A minibinder along the strand edge of a DUF6932 protein

The surface covered by this binder, on a DUF6932 family protein from Halomonadaceae, centres on an exposed β-strand. Short helices and loops flank it, offering aromatic rings, a proline and a few charged groups. The 68-residue binder lays its fourth strand alongside and brings its helix against one flank. All structures and outcomes here are computed, inferred from a model of the interface rather than measured.

Target sequence: MNISEFELTYVKNAHRLALFEAFLKFVEKADEYLHPYQLAVYGSFITNKPSPGDIDVILQGFVRKDKWDEYSPSILRLDGPIHVKPFITMSMDDVYHLKPIDNVIKNFSNTEENKLRYFDIASYVQITF

Starting binder: MRFRYGDYEISIRRYRVQTPGGIVYEIILQGRDRHGIVVIQITVIRRTRAEAERMAAKALRAIKDFLN

A model of the two together, with the target as the first chain:
């Protein structure tokens, strides 16, 4: 789903709007350092819970070549409520492509608990840009 | 290679990969929590082993920083 569809679906009250504004700042920072990239939202924000505590994010991306020397995954940890699991690639050429995010998670998660948490469609929403 | 870092486990896997564009050196670094869930991964892909190892050393420091 795109960002507008995601907002319409999940940003139903003022509490969730505050989280969503923090999420947009996180996405802006990810875009500064990563190209291409994709992300999935999981956890309570994609449920009907009125007041989730945070937004849980799986982020996959390639670090832009001109950002390699300054990049740190800690740059993506903002003050506020965005909890990220980064899956970052540093490559100087086009040898590898973004894989579907569920395939990346599945390939690196080898427990039944991880499979149930990350691969059930009810457990995550991918946002396209 | 695997080792503990506080409450986490860091693993490092090294591959020499044949691609259509030639041989590349891939190093995959992962931090896992106490339940085995990957909470951070950095993949380094370079045309030479030396460059891959240099970037992997930086990636390891970044993972340790993220986990602290």
């Amino acid at each position: 789903m795109n960002i507008s569809e995601f907002e319409l679906t999940y940003v139903k009250n003022a509490h969730r709007l505050a989280l969503f504004e923090a999420f947009l700042k996180f996405v802006e920072k990810a875009d500064e350092y990563l190209h291409p990239y994709q992300l999935a939202v999981y956890g309570s924000f994609i449920t009907n819970k009125p007041s989730p505590g945070d937004i849980d994010v799986i982020l996959q991306g390639f670090v832009r070549k001109d950002k390699w020397d300054e990049y740190s995954p800690s740059i993506l940890r903002l003050d506020g409520p965005i909890h990220v699991k980064p899956f970052i690639t540093m490559s100087m050429d086009d040898v590898y492509h973004l894989k579907p995010i569920d395939n990346v998670i599945k390939n690196f998660s080898n427990t039944e608990e991880n499979k149930l948490r990350y691969f059930d469609i009810a457990s995550y929403v991918q946002i396209t840009f | 290679m695997r080792f503990r870092y506080g409450d986490y486990e860091i693993s490092i896997r090294r591959y020499r990969v044949q691609t259509p564009g030639g041989i590349v050196y891939e190093i995959i670094l992962q931090g896992r929590d106490r339940h085995g869930i990957v909470v951070i991964q950095i993949t380094v892909i370079r045309r030479t082993r030396a460059e891959a190892e240099r970037m992997a050393a930086k990636a390891l420091r970044a993972i340790k920083d993220f986990l602290n």

At the outset, binder Q41, T43 and I45 form backbone hydrogen bonds with target P86, I88 and M90. The binder's helix faces target W68, P73 and R77, while its loop residues I37 and V38 lie near target F108 and Y118. Each mutant is made from the baseline, the best design so far, and compared with it.

R46Y is predicted to strengthen binding. The arginine, on the pairing strand, rests against target M92 alone, whereas tyrosine also reaches target W68, and binder I45 gains a backbone hydrogen bond to M92. A ring plausibly suits this tryptophan and methionine better than a charged group does. The mutant becomes the baseline.

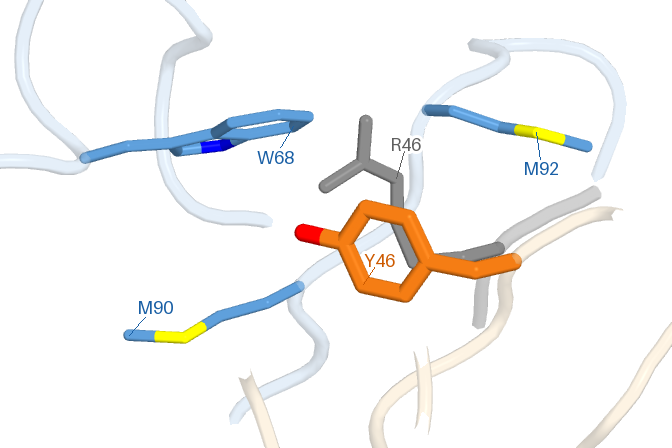
R46Y beside target W68, M90 and M92, with the old side chain in gray, the new one in orange and target residues in blue. In every panel, a dashed line is a polar contact in that particular model; only those that persist from model to model count as bonds in the text.

I42Y reduces predicted engagement of the target. This strand residue gives up its contact with target P73 for target Y71 and I88, and binder V39 leaves target K85. The larger ring may fit poorly beside the paired strands, and isoleucine stays.

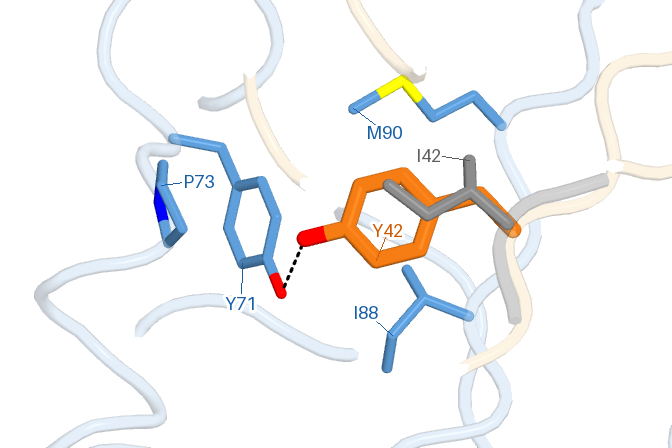
I42Y with target Y71, P73, I88 and M90.

The D65P+L67K mutant performs far worse than the baseline in the model. In the binder's helix, D65 had hydrogen-bonded to target S74 and L67 had grazed target R77. The mutant cannot be placed reliably on the target, so its contacts are unknown. Proline can break a helix and lysine may disturb hydrophobic packing, but their effects cannot be separated.

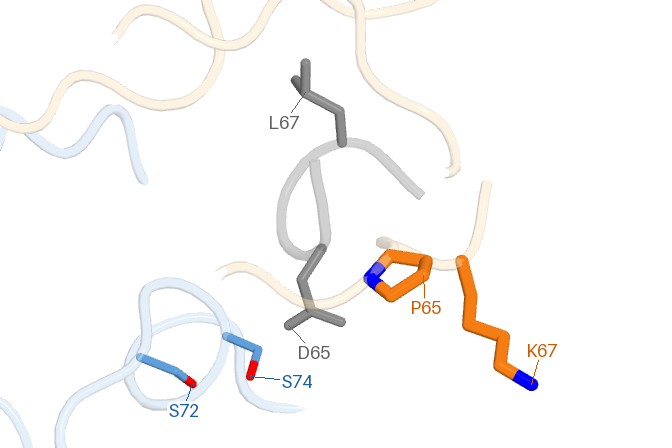
D65P+L67K with target S72 and S74.

For H35N+Y46M+A50E, computed binding increases. Methionine at 46 keeps both target partners, W68 and M92, and binder M55 regains a contact with W68 that it had lost alongside R46Y. Loop residue N35 only skims target N114 and R117, much as histidine skimmed R117, and helix position 50 has no lasting contact in either form. A flexible side chain at 46 may leave room for M55, though no edit is isolated. All three carry forward.

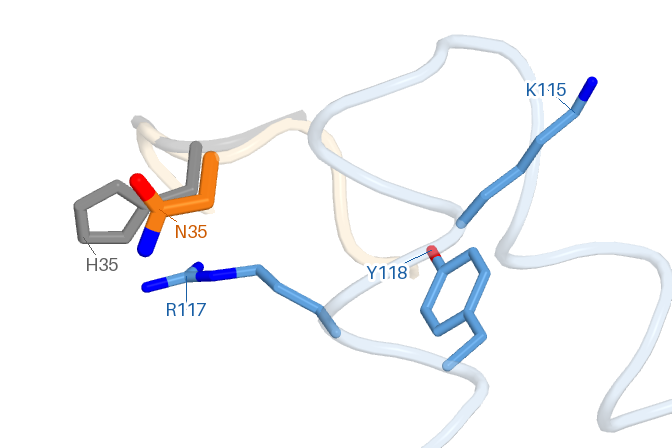
H35N with target K115, R117 and Y118.

E26K+I37H+V44W is expected to be a weaker binder than the baseline. In the loop, isoleucine 37 had lain against target F108, R117 and Y118, and histidine exchanges all of these for F119. Tryptophan 44 presses more closely on target M90, while lysine 26 loses a faint contact with target Y96, and the salt bridge from binder K58 to target D69 disappears. Leaving the aromatic patch is one likely cost, and the edits are dropped.

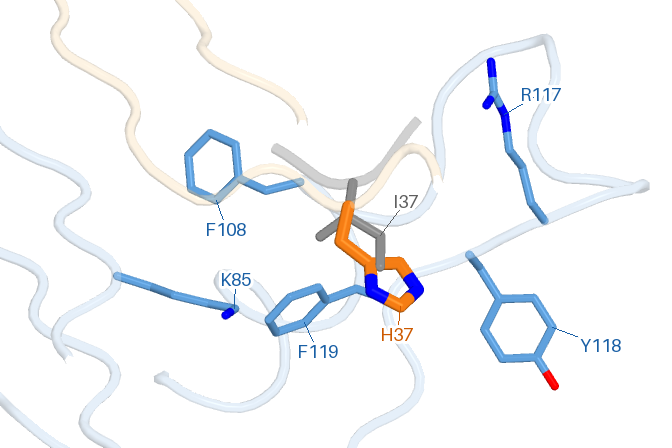
I37H with target K85, F108, R117, Y118 and F119.

N35D+M46E underperforms the baseline in the prediction. Position 35 remains at the fringe, near target R117, but glutamate 46 holds only target M92 and loses W68. As with the original arginine, a charged side chain seems a poor partner for this hydrophobic pair, although the aspartate may contribute. The baseline stands.

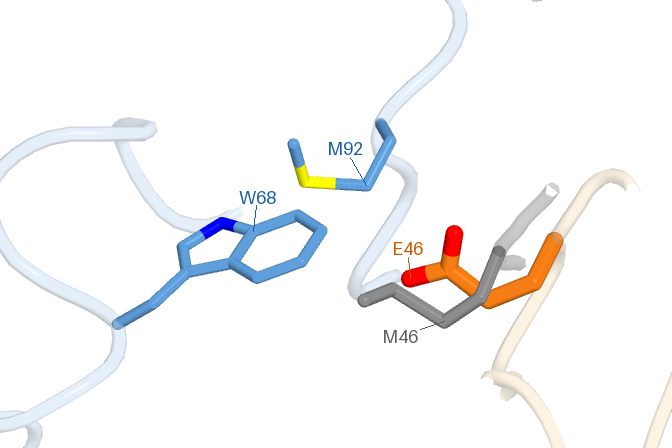
M46E with target W68 and M92.

N35M+F66S is predicted to weaken binding. Phenylalanine 66, near the end of the binder's helix, packs against target R77 and P86, whereas serine merely brushes target P73 and R77. Methionine 35 stays marginal. The lost ring surface is the likelier cause, and neither edit is kept.

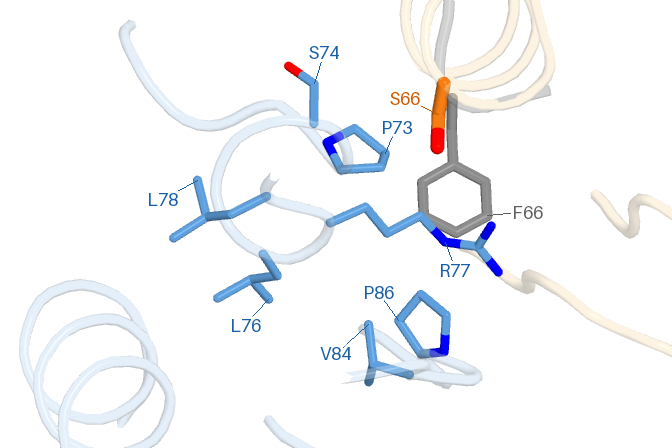
F66S with target P73, S74, L76, R77, L78, V84 and P86.

With F66Y alone, modelled engagement falls. Tyrosine retains target R77 and P86, adds P73, and hydrogen-bonds to the backbone of target V84, while its own backbone bonds to R77. Elsewhere, binder I37 loses target R117. These contacts do not readily explain the decline, though burying a hydroxyl may cost more than its bond repays. Phenylalanine remains.

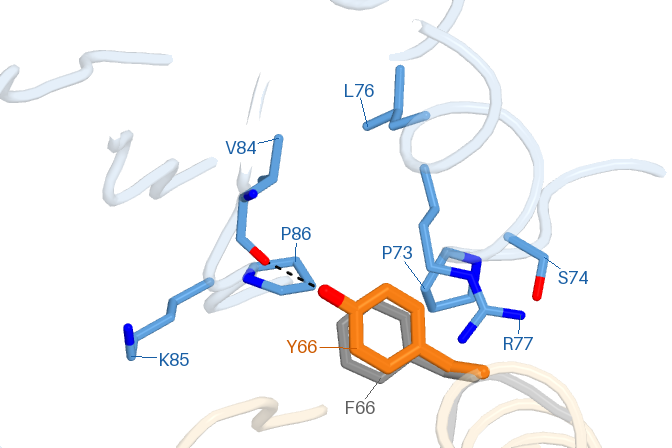
F66Y with target P73, S74, L76, R77, V84, K85 and P86.

E26A+N35V+F66L also fares worse than the baseline in the model. Leucine 66 lies against target S74 and R77 but no longer reaches P86. Valine 35 gains target Y118, alanine 26 loses the light touch on target Y96, and binder I37 again leaves R117. Leucine may be too small to span this site, though the other edits cloud the comparison. All are discarded.

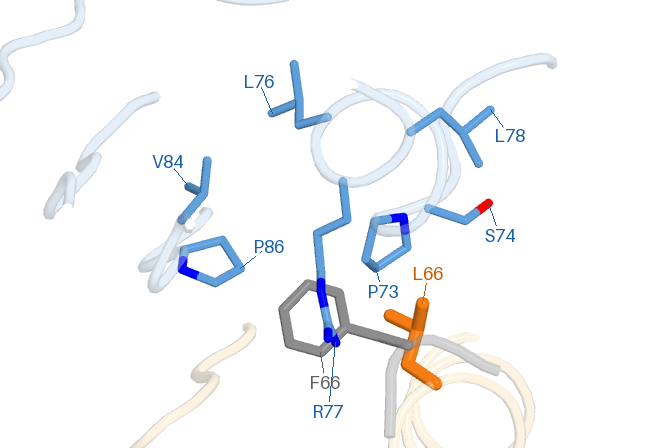
F66L with target P73, S74, L76, R77, L78, V84 and P86.

A62Q+F66W brings an increase in predicted binding. Tryptophan spreads across target P73, R77, V84 and P86, with a backbone hydrogen bond to R77. One helical turn away, where alanine scarcely met target P73, glutamine packs against it and hydrogen-bonds to the backbone of target Y71. Fuller coverage of this flank apparently outweighs the loss of the salt bridge between binder K58 and target D69. Neither edit can take sole credit, and the pair enters the baseline.

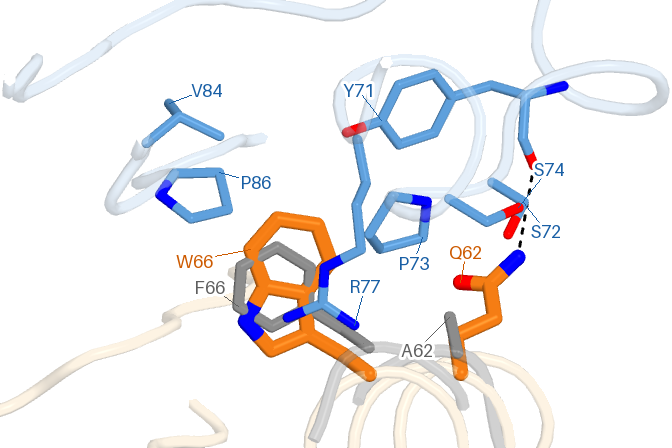
A62Q+F66W with target Y71, S72, P73, S74, R77, V84 and P86.

The R47L mutant is expected to bind about as well as the baseline. In the loop after the pairing strand, arginine is by now only loosely associated with target M92 and D93, and leucine packs on M92. Trading a weak charged contact for a peripheral hydrophobic one seems to make little difference, so arginine stays.

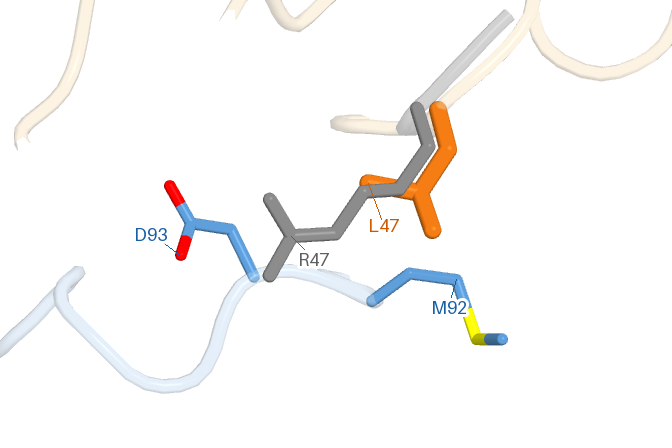
R47L with target M92 and D93.

G36R roughly matches the baseline in the prediction. Neither glycine nor arginine holds a steady target contact from this loop position, which probably explains the indifference. Binder K58 gains a hydrogen bond to the backbone of target W68 without evident benefit, and the edit is not adopted.

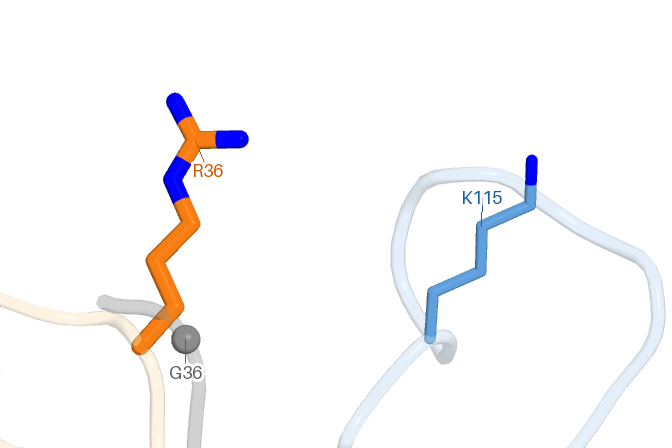
G36R near target K115.

E26N+I37Q+W66E is predicted to weaken binding greatly. Glutamate 66 keeps target P73 and forms a salt bridge with R77, but abandons V84 and P86. Glutamine 37 moves from target F108 and Y118 to K85. Asparagine 26 makes no stable contact, and binder T19 and V24 both lose target D93. One ion pair apparently cannot make up for two depleted hydrophobic sites, and the baseline is unchanged.

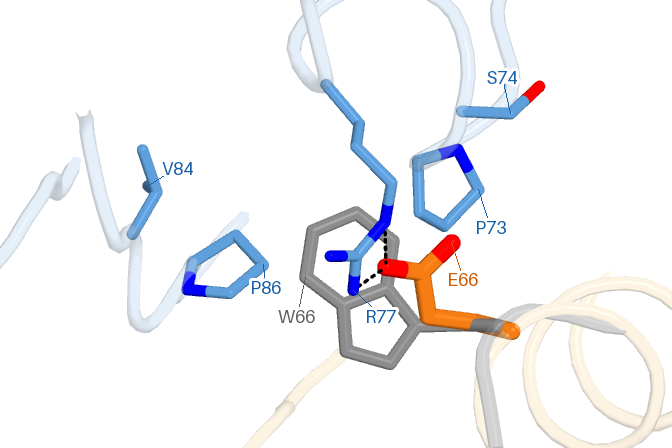
W66E with target P73, S74, R77, V84 and P86.

V38A+I40F+V44P sharply reduces modelled engagement. Alanine 38 keeps target F108 but loses F87, phenylalanine 40 keeps target P86 but loses P73, and binder W66 slips off target V84. Proline 44 grazes target M90 as valine did, yet lacks the amide hydrogen that a regular strand uses. Looser packing and a distorted strand could both contribute. None of the edits is retained.

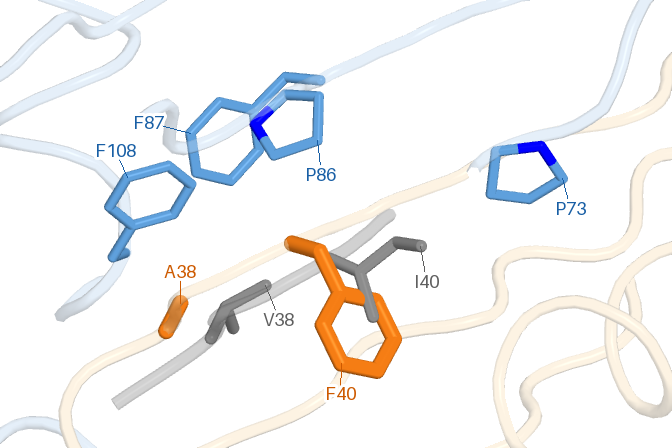
V38A+I40F with target P73, P86, F87 and F108.

I37Y+T43S+M55W performs worse than the baseline in the model. Tyrosine 37 keeps target F108 and hydrogen-bonds to T111 and N114, but gives up Y118. Serine 43 and tryptophan 55 preserve the contacts of their predecessors. Exposed hydrogen bonds may be a poor exchange for packing on Y118, or the other edits may fit less well than their contacts suggest. The mutant is set aside.

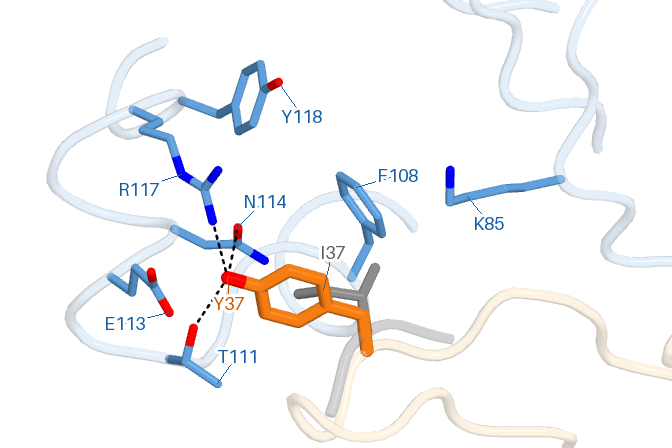
I37Y with target K85, F108, T111, E113, N114, R117 and Y118.

For Q41I, computed binding decreases. Isoleucine keeps the backbone bonds to target P86 and I88 and the packing on F87, and adds target N107 and F108. However, binder V38 loses F87, binder V39 loses K85, and binder T19 loses its hydrogen bond to target D93. The branched side chain may gain its contacts by displacing its neighbours, and glutamine stays.

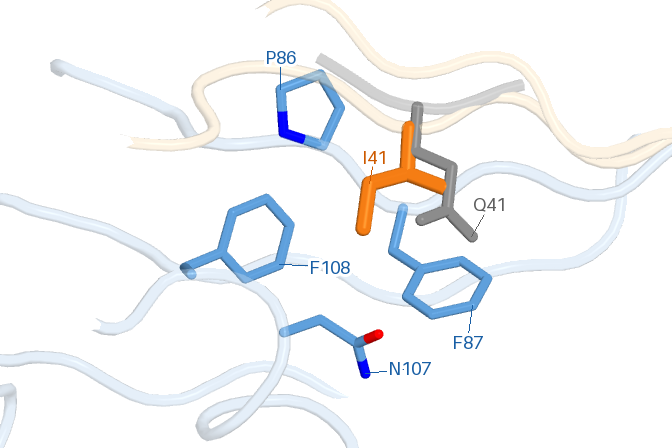
Q41I with target P86, F87, N107 and F108.

I40T+I42L+T43M is expected to be a far weaker binder than the baseline. Threonine 40 keeps target P86 but loses P73, leucine 42 settles on target I88, and methionine 43 preserves the backbone pairing and the contact with target T89. Binder T19 again loses target D93. These modest changes do not fully account for so large a drop, although removing two β-branched residues may loosen the strand. The edits are dropped.

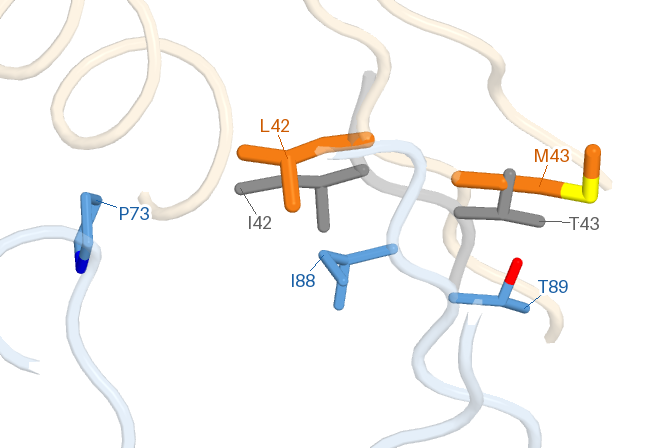
I42L+T43M with target P73, I88 and T89.

The best design overall is therefore the baseline reached with A62Q+F66W. It carries H35N+R46M+A50E+A62Q+F66W relative to the start and is predicted to bind far better, with a confidently modelled interface.

Final binder: MRFRYGDYEISIRRYRVQTPGGIVYEIILQGRDRNGIVVIQITVIMRTREEAERMAAKALRQIKDWLN

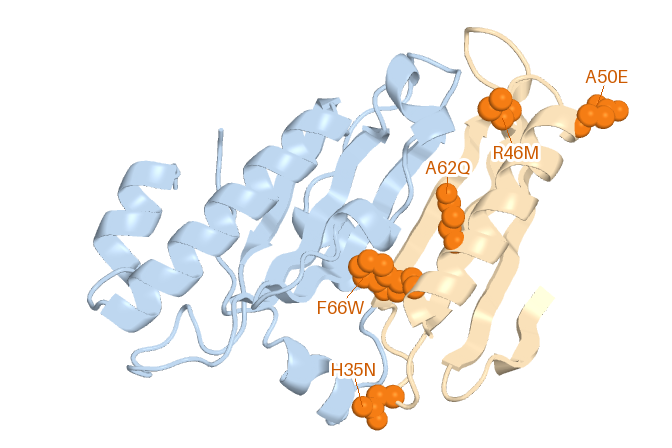
The final complex, with the target in pale blue, the binder in pale orange and side chains that differ from the start as orange spheres.

For this target, the predictions favor a paired strand with hydrophobic cover at both ends. Binder Q41, T43 and I45 supply backbone bonds along target P86 to M92, and binder T19 and V24 meet target D93. At one end, an uncharged, hydrophobic residue at 46 joins binder M55 against target W68. At the other, the aliphatic binder residues I37, V38 and I40 cover target F87, F108, Y118, P73 and P86. On the helix, the favored combination is tryptophan at 66, spanning target P73 to P86, with glutamine at 62 reaching the target backbone. Binder positions 36 and 47 appear tolerant.

The predictions disfavor tyrosine at 42 or 66 and isoleucine at 41, even where these add contacts. On the less certain evidence of combined edits, they also disfavor charge at 46, small or charged residues at 66, polar replacements at 37, and proline in the pairing strand or helix.